The target is a SiaC family regulatory phosphoprotein domain-containing protein from Chlorobiales.

Target sequence: MNNLSVNPTKTTPQISFNADSGVLEVSGQSYPESAVEFYQPIMDWLNQFFSNSTKQVELNFKLNYFNTSSSKCILNILRLFEKAHAEGKPVKVNWYHHEADEQMQETGEEFAEHLTMPFKVISFK

Starting minibinder sequence: NEADRKEILELFKEAIRIYKKYGDPEREFLEKMFENFKKYKYELTEYQLTRIMIKLLFVKKKYEPKENQ

Co-folded model of the target and the binder:
Amino acid sequence: MNNLSVNPTKTTPQISFNADSGVLEVSGQSYPESAVEFYQPIMDWLNQFFSNSTKQVELNFKLNYFNTSSSKCILNILRLFEKAHAEGKPVKVNWYHHEADEQMQETGEEFAEHLTMPFKVISFK
Amino acid sequence: NEADRKEILELFKEAIRIYKKYGDPEREFLEKMFENFKKYKYELTEYQLTRIMIKLLFVKKKYEPKENQ
Repeated sequence: MNNLSVNPTKTTPQISFNADSGVLEVSGQSYPESAVEFYQPIMDWLNQFFSNSTKQVELNFKLNYFNTSSSKCILNILRLFEKAHAEGKPVKVNWYHHEADEQMQETGEEFAEHLTMPFKVISFK
Repeated sequence: NEADRKEILELFKEAIRIYKKYGDPEREFLEKMFENFKKYKYELTEYQLTRIMIKLLFVKKKYEPKENQ
């Protein structure tokens, strides 16, 4: 299947999903006018990927900000991965945060608390 | 933003309805959070709004299986 690549805008993150490697990345910031419309193609791609592949998949979040409408969409992505994990698919999520960003760290830790799939909160620089 | 505040208001109402329906002892805490949210919502940062949203989404999930049967 094809890769998903979306360039960042002021209000939307960069999306870099590589189907061959199974390395999926969401980076930047997210406060689109319509989070549902922005994230729908991402959800469609992920559903197709999990239907067609048994590869290990790694999802990397490198966000410095997201609003509440985006948080709902992000949770839906994480729930899709949690479902894949429950079906025996090899998934993991890495939640990156800048070392000074306590708020993003706490957000990642809250997600990790409620999920059973491999989920790491990773501090950088 | 005002859309985020409106969505959070609706999530509070739904979470409280669910916890009242199932007799959850955390209902009073949710009601207290809701009153504080209504009182201070325009003084909250976007980060604080996001964290409240995330908490409410997880609070709501507690009874999601029973709501769906």

All structures and outcomes here are computational predictions, untested by experiment.

## Design 1: position 50

Changing T to I at position 50, in the binder's third helix, is computed to be favorable. T50 lies against target F66 and hydrogen bonds to the backbone of F66 and T68, whereas I50 simply rests on T68. Nonpolar bulk seems to be worth more here than those bonds. This design becomes the template, the best sequence so far and the basis for further changes.

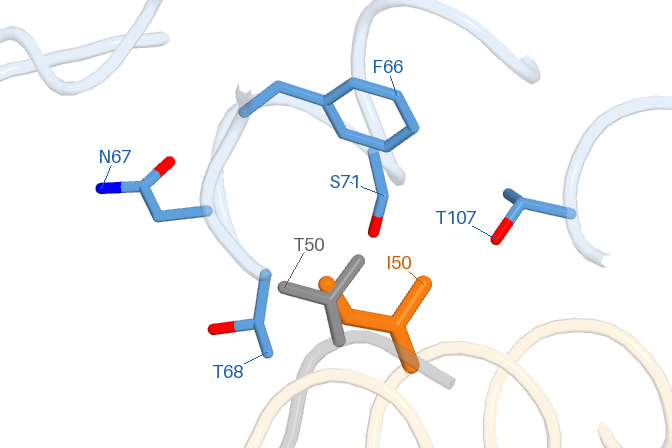
T to I at position 50 near target F66, N67, T68 and S71, with the old side chain gray, the new one orange and target residues blue. Here and below, any dashes link polar atoms that lie close in one sampled model; the text counts only contacts that most of the models share.

## Design 2: positions 7 and 51

With E to K at position 7 and R to G at position 51, predicted affinity is much lower. In the template, E7 on the first helix forms a salt bridge with target K72, and R51 pairs with target E106 and E110. The variant cannot be placed reliably on the target. Lysine may repel K72, while glycine removes a complementary charge and tends to weaken helices.

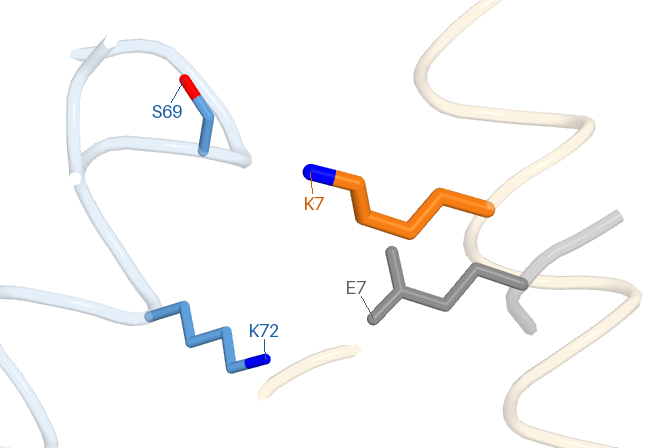
E to K at position 7, beside target S69 and K72.

## Design 3: positions 47 and 58

Combining Y to D at position 47 with F to M at position 58 is predicted to destabilize the complex severely. Binder Y47 lies against target Q103, E106 and T107, while F58, farther along the third helix, meets target L75, H114 and L115. Without these rings, no dependable binding mode emerges. Lost packing is a plausible cause, as is an aspartate near the acidic E106.

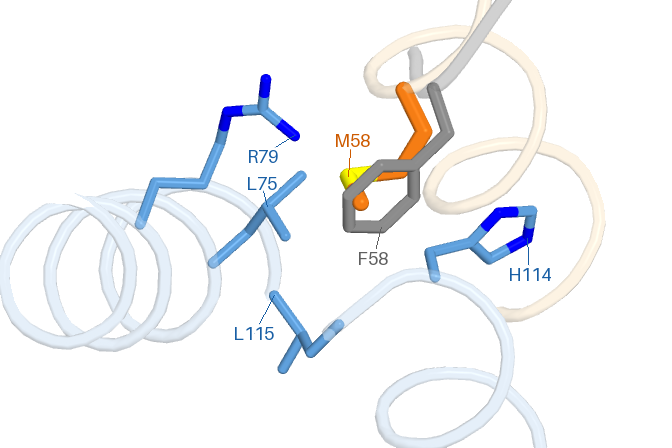
F to M at position 58, among target L75, R79, H114 and L115.

## Design 4: positions 7 and 54

After E to D at position 7 and I to R at position 54, computed binding goes down sharply. The binder's placement becomes uncertain, so only the old contacts offer clues. Aspartate keeps the charge of E7 but may fall short of target K72. I54 sits against target E110 and F111, where a long, charged arginine may not fit.

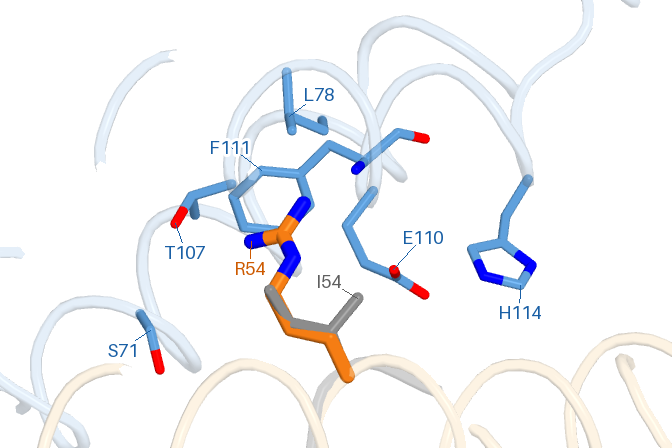
I to R at position 54, overlaid on the template's pose near target S71, E110 and F111.

## Design 5: positions 51 and 61

Changing R to L at position 51 and K to I at position 61 is predicted to stabilize the complex. L51 trades salt bridges with target E106 and E110 for packing against T107 and E110. Binder K61 only grazes the target, but I61 settles against its L75 and R79, and removing a positive charge near R79 may also help. Neither change can be credited alone, and both enter the template.

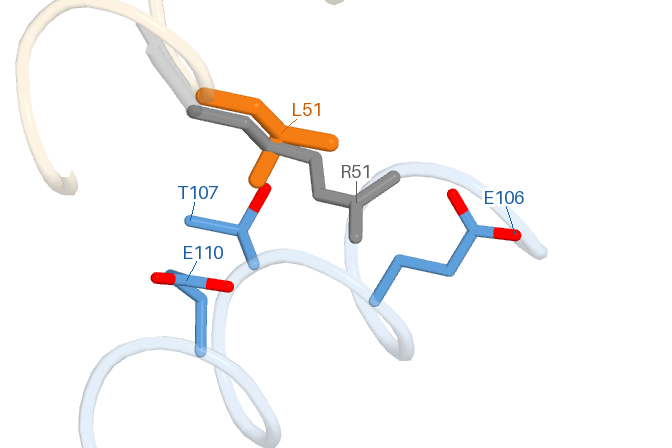
R to L at position 51, facing target E106, T107 and E110.

## Design 6: position 47

With Y to W at position 47, predicted affinity is essentially unchanged. W47 stays against target Q103 but loses tyrosine's packing and hydrogen bond with target E106. This suggests that the bond is dispensable and another aromatic ring can serve. The template keeps Y47.

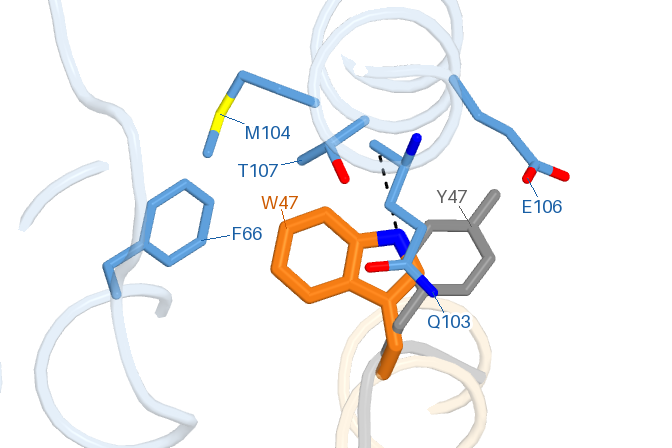
Y to W at position 47, near target F66, Q103, M104 and E106.

## Design 7: positions 51 and 57

The pairing of L to R at position 51 with L to K at position 57 is computed to be favorable. The restored R51 lies along target E106, T107 and E110, regains its salt bridge to E106 and hydrogen bonds to Q103. Binder L57 touches target K72 and L75, and K57 keeps only L75. Elsewhere, binder Y47 loses contact with E106, and I61 with L75.

Both changes are carried forward. The return of arginine hints that I61 drove the gain in design 5, although no design isolates it.

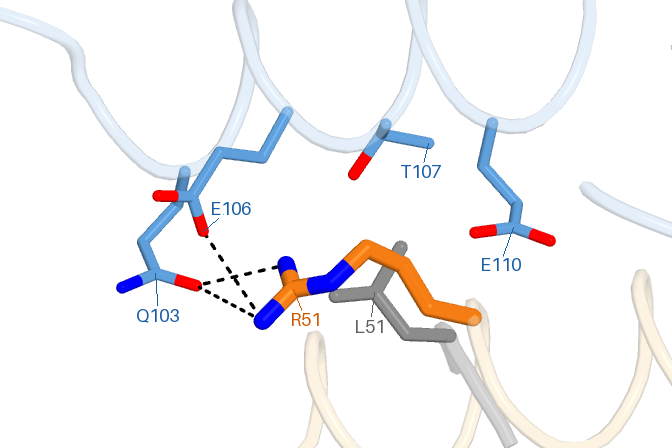
L to R at position 51, with target Q103, E106, T107 and E110.

## Design 8: position 50

Changing I to S at position 50 makes computed binding go down steeply. In the template, I50 nestles among target F66, N67, T68 and S71, where a loop meets a helix. S50 hydrogen bonds to S71 and, through its backbone, to T68, but packs only against T68. Binder D4 and E46 also switch polar partners. The new bonds apparently cannot replace isoleucine's nonpolar bulk.

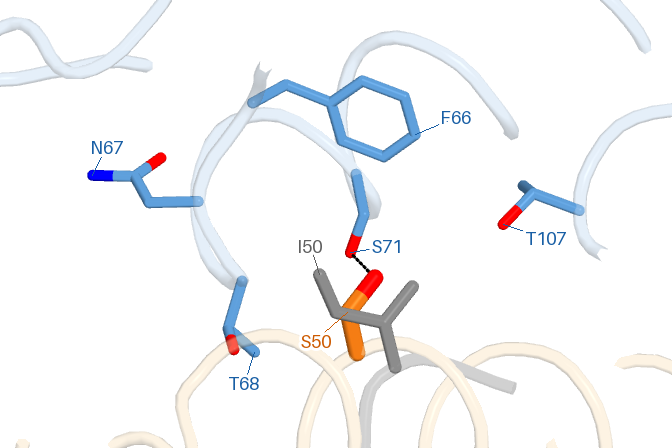
I to S at position 50, beside target F66, N67, T68 and S71.

## Design 9: positions 45 and 47

Together, T to Y at position 45 and Y to I at position 47 are computed to be strongly unfavorable. T45, in a binder loop, only brushes target Q103, while Y47 fits against target Y65, Q103 and M104. The variant has no trustworthy pose. Branched isoleucine may substitute poorly for a flat ring, or the new tyrosine may crowd the interface.

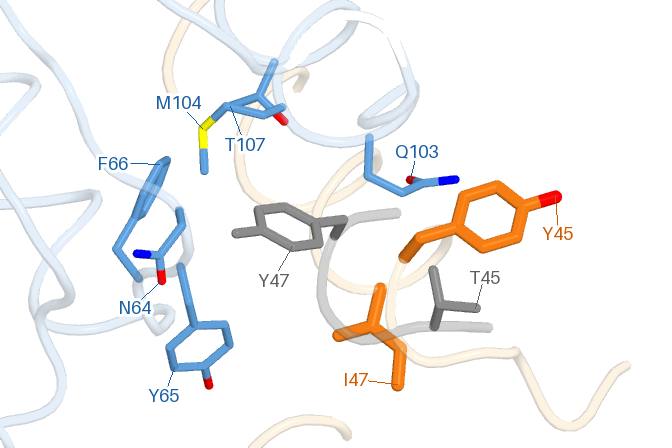
T to Y at position 45 and Y to I at position 47, overlaid on the template's pose near target Y65, Q103 and M104.

## Design 10: positions 40 and 50

For Y to N at position 40 with I to K at position 50, predicted affinity is far lower. Y40, on the binder's second helix, has no lasting target contact, whereas I50 fills the site between target F66 and S71. The new complex is too uncertain to interpret. Burying a lysine charge there would probably be costly, though losing Y40 could also disturb the binder's fold.

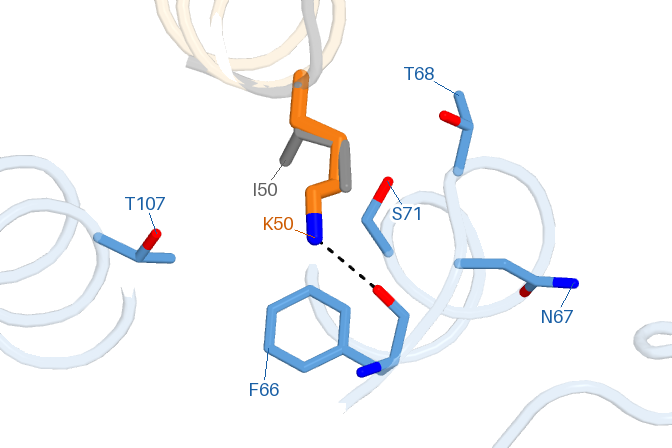
I to K at position 50, among target F66, N67, T68 and S71.

## Design 11: positions 46 and 51

Introducing E to K at position 46 and R to W at position 51 is predicted to destabilize the complex greatly. Binder E46 hydrogen bonds to target Y65 and touches N67, and R51 pairs with target E106. No reliable arrangement is found for the variant. Charge reversal may upset the contact with the target loop, and tryptophan offers rigid bulk with no positive charge for the acidic patch.

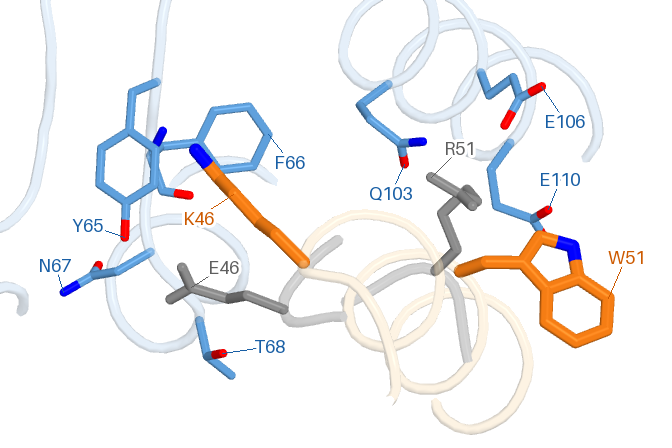
E to K at position 46 and R to W at position 51, overlaid on the template's pose near target Y65, N67, E106 and E110.

## Design 12: positions 47 and 58

With Y to L at position 47 and F to Y at position 58, computed binding goes down. L47 still reaches target Q103 but loses Y65 and M104. Y58 keeps target L75 and H114, exchanges L115 for F111 and hydrogen bonds to the F111 backbone. The loss may reflect thinner packing at position 47, the cost of burying a hydroxyl at position 58, or both.

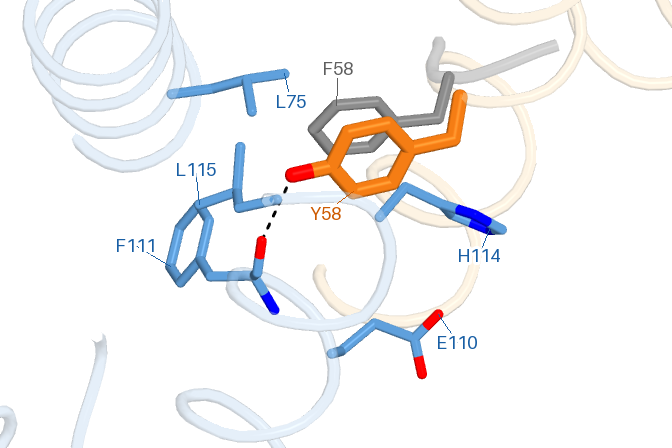
F to Y at position 58, near target L75, F111, H114 and L115.

## Design 13: position 65

Changing P to D at position 65 of the binder is computed to be favorable. P65 scarcely reaches target R79 and D65 has no persistent partner, so direct contacts do not explain the gain. However, binder E64 gains a salt bridge to R79, and R51 a hydrogen bond to target T107. Removing proline may let the end of the third helix sit better. D65 joins the template.

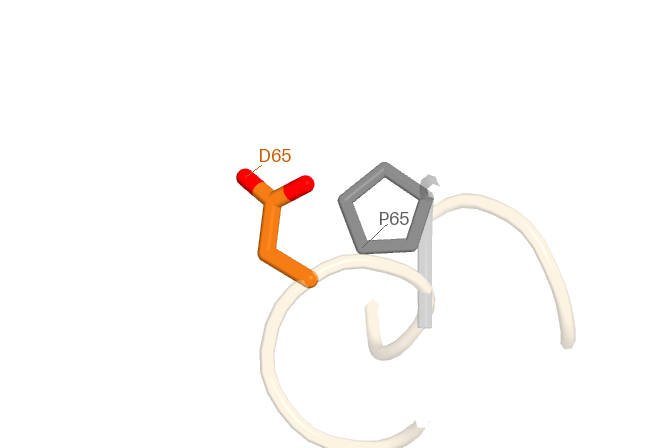
P to D at position 65, with the old binder overlaid on the new pose and no target residue near enough to draw.

## Design 14: position 50

When I to S at position 50 is tried on the updated template, predicted affinity is much lower. As in design 8, hydrogen bonds to target T68 and S71 replace isoleucine's broad packing, and binder E46 loses its bond to target Y65. The repeat supports a need for nonpolar bulk here.

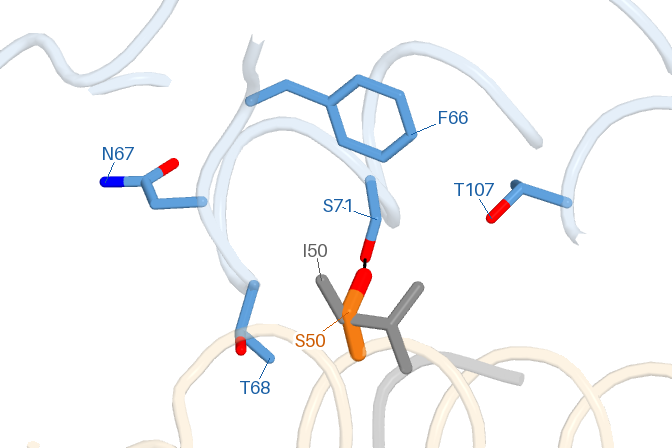
I to S at position 50, with target F66, N67, T68 and S71.

## Design 15: positions 19 and 47

With Y to T at position 19 and Y to F at position 47, predicted affinity is higher. Position 19, on the first helix, has no stable target contact before or after. F47 gives up tyrosine's hydrogen bond to the target F66 backbone, but keeps its packing against Y65, F66, Q103 and M104 and adds T107. Binder K55 also gains a salt bridge to target E113.

The ring seems to matter more than its hydroxyl, although T19 may contribute indirectly. Both changes pass into the template.

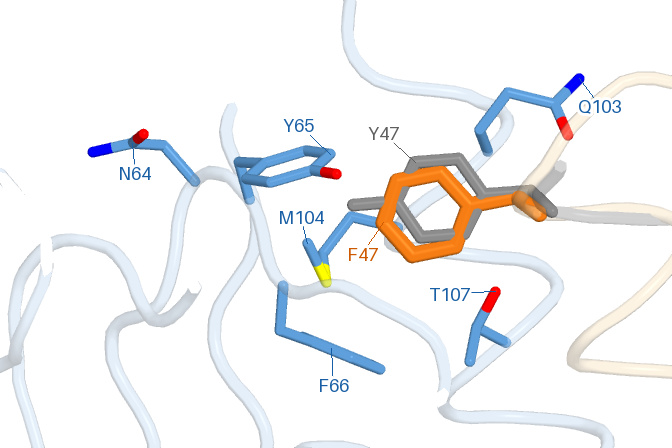
Y to F at position 47, among target Y65, F66, Q103, M104 and T107.

## Design 16: position 51

Changing R to N at position 51 is computed to be unfavorable. N51 retains a hydrogen bond to target T107 but loses arginine's packing, its bonds to Q103 and its salt bridge to E106. The bridge from binder K55 to target E113 disappears too. Asparagine is probably too short to cover this helical surface, which both arginine and leucine lie against. The template keeps R51.

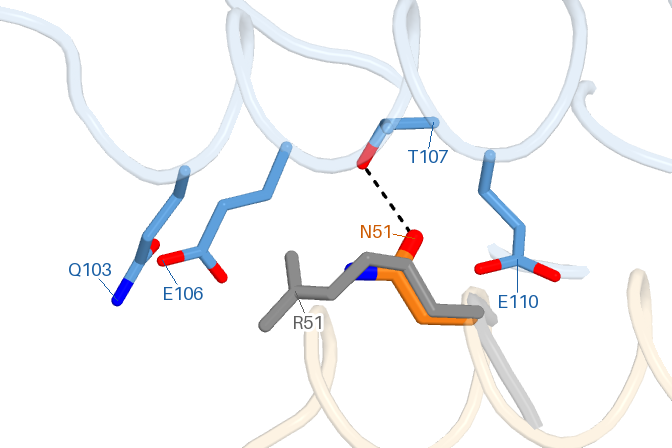
R to N at position 51, facing target Q103, E106, T107 and E110.

## What the target wants from a binder

Design 15 is the best overall, with predicted affinity far higher than at the start. It carries T19, F47, I50, K57, I61 and D65.

Final sequence: NEADRKEILELFKEAIRITKKYGDPEREFLEKMFENFKKYKYELTEFQLIRIMIKLKFVKIKYEDKENQ

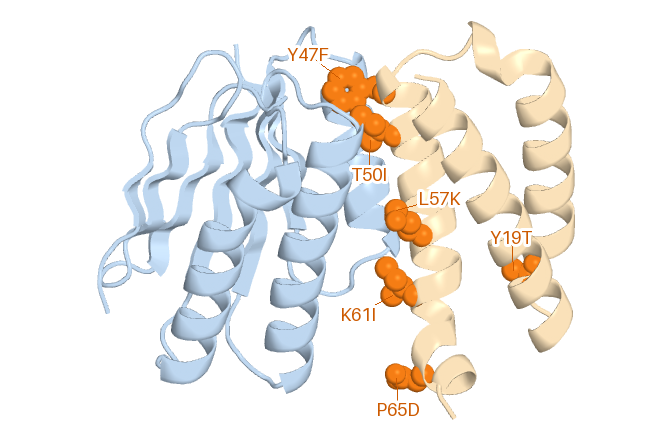
The final complex, with the target pale blue, the binder pale orange and side chains that differ from the start as orange spheres.

The predictions favor an interface carried by the binder's third helix. Position 47 suits an aromatic ring, with phenylalanine in the best design, and position 50 suits isoleucine against the target loop at F66 to T68. Binder I54, F58 and I61 extend this nonpolar stripe toward target F111, L75 and R79, though they are tested only in paired changes.

Complementary charges flank the stripe. Binder R51 and K55 face target E106, E110 and E113, while binder E7 and E64 meet target K72 and R79. Binder D4 and E46 add hydrogen bonds to target T68 and Y65.

The clearest things to avoid are serine at position 50 and asparagine at position 51. Paired changes also caution against charges at positions 50 and 54, nonaromatic residues at position 47, and charge reversal at positions 7 and 46. On this surface, the predictions generally favor preserving close packing over trading it for hydrogen bonds.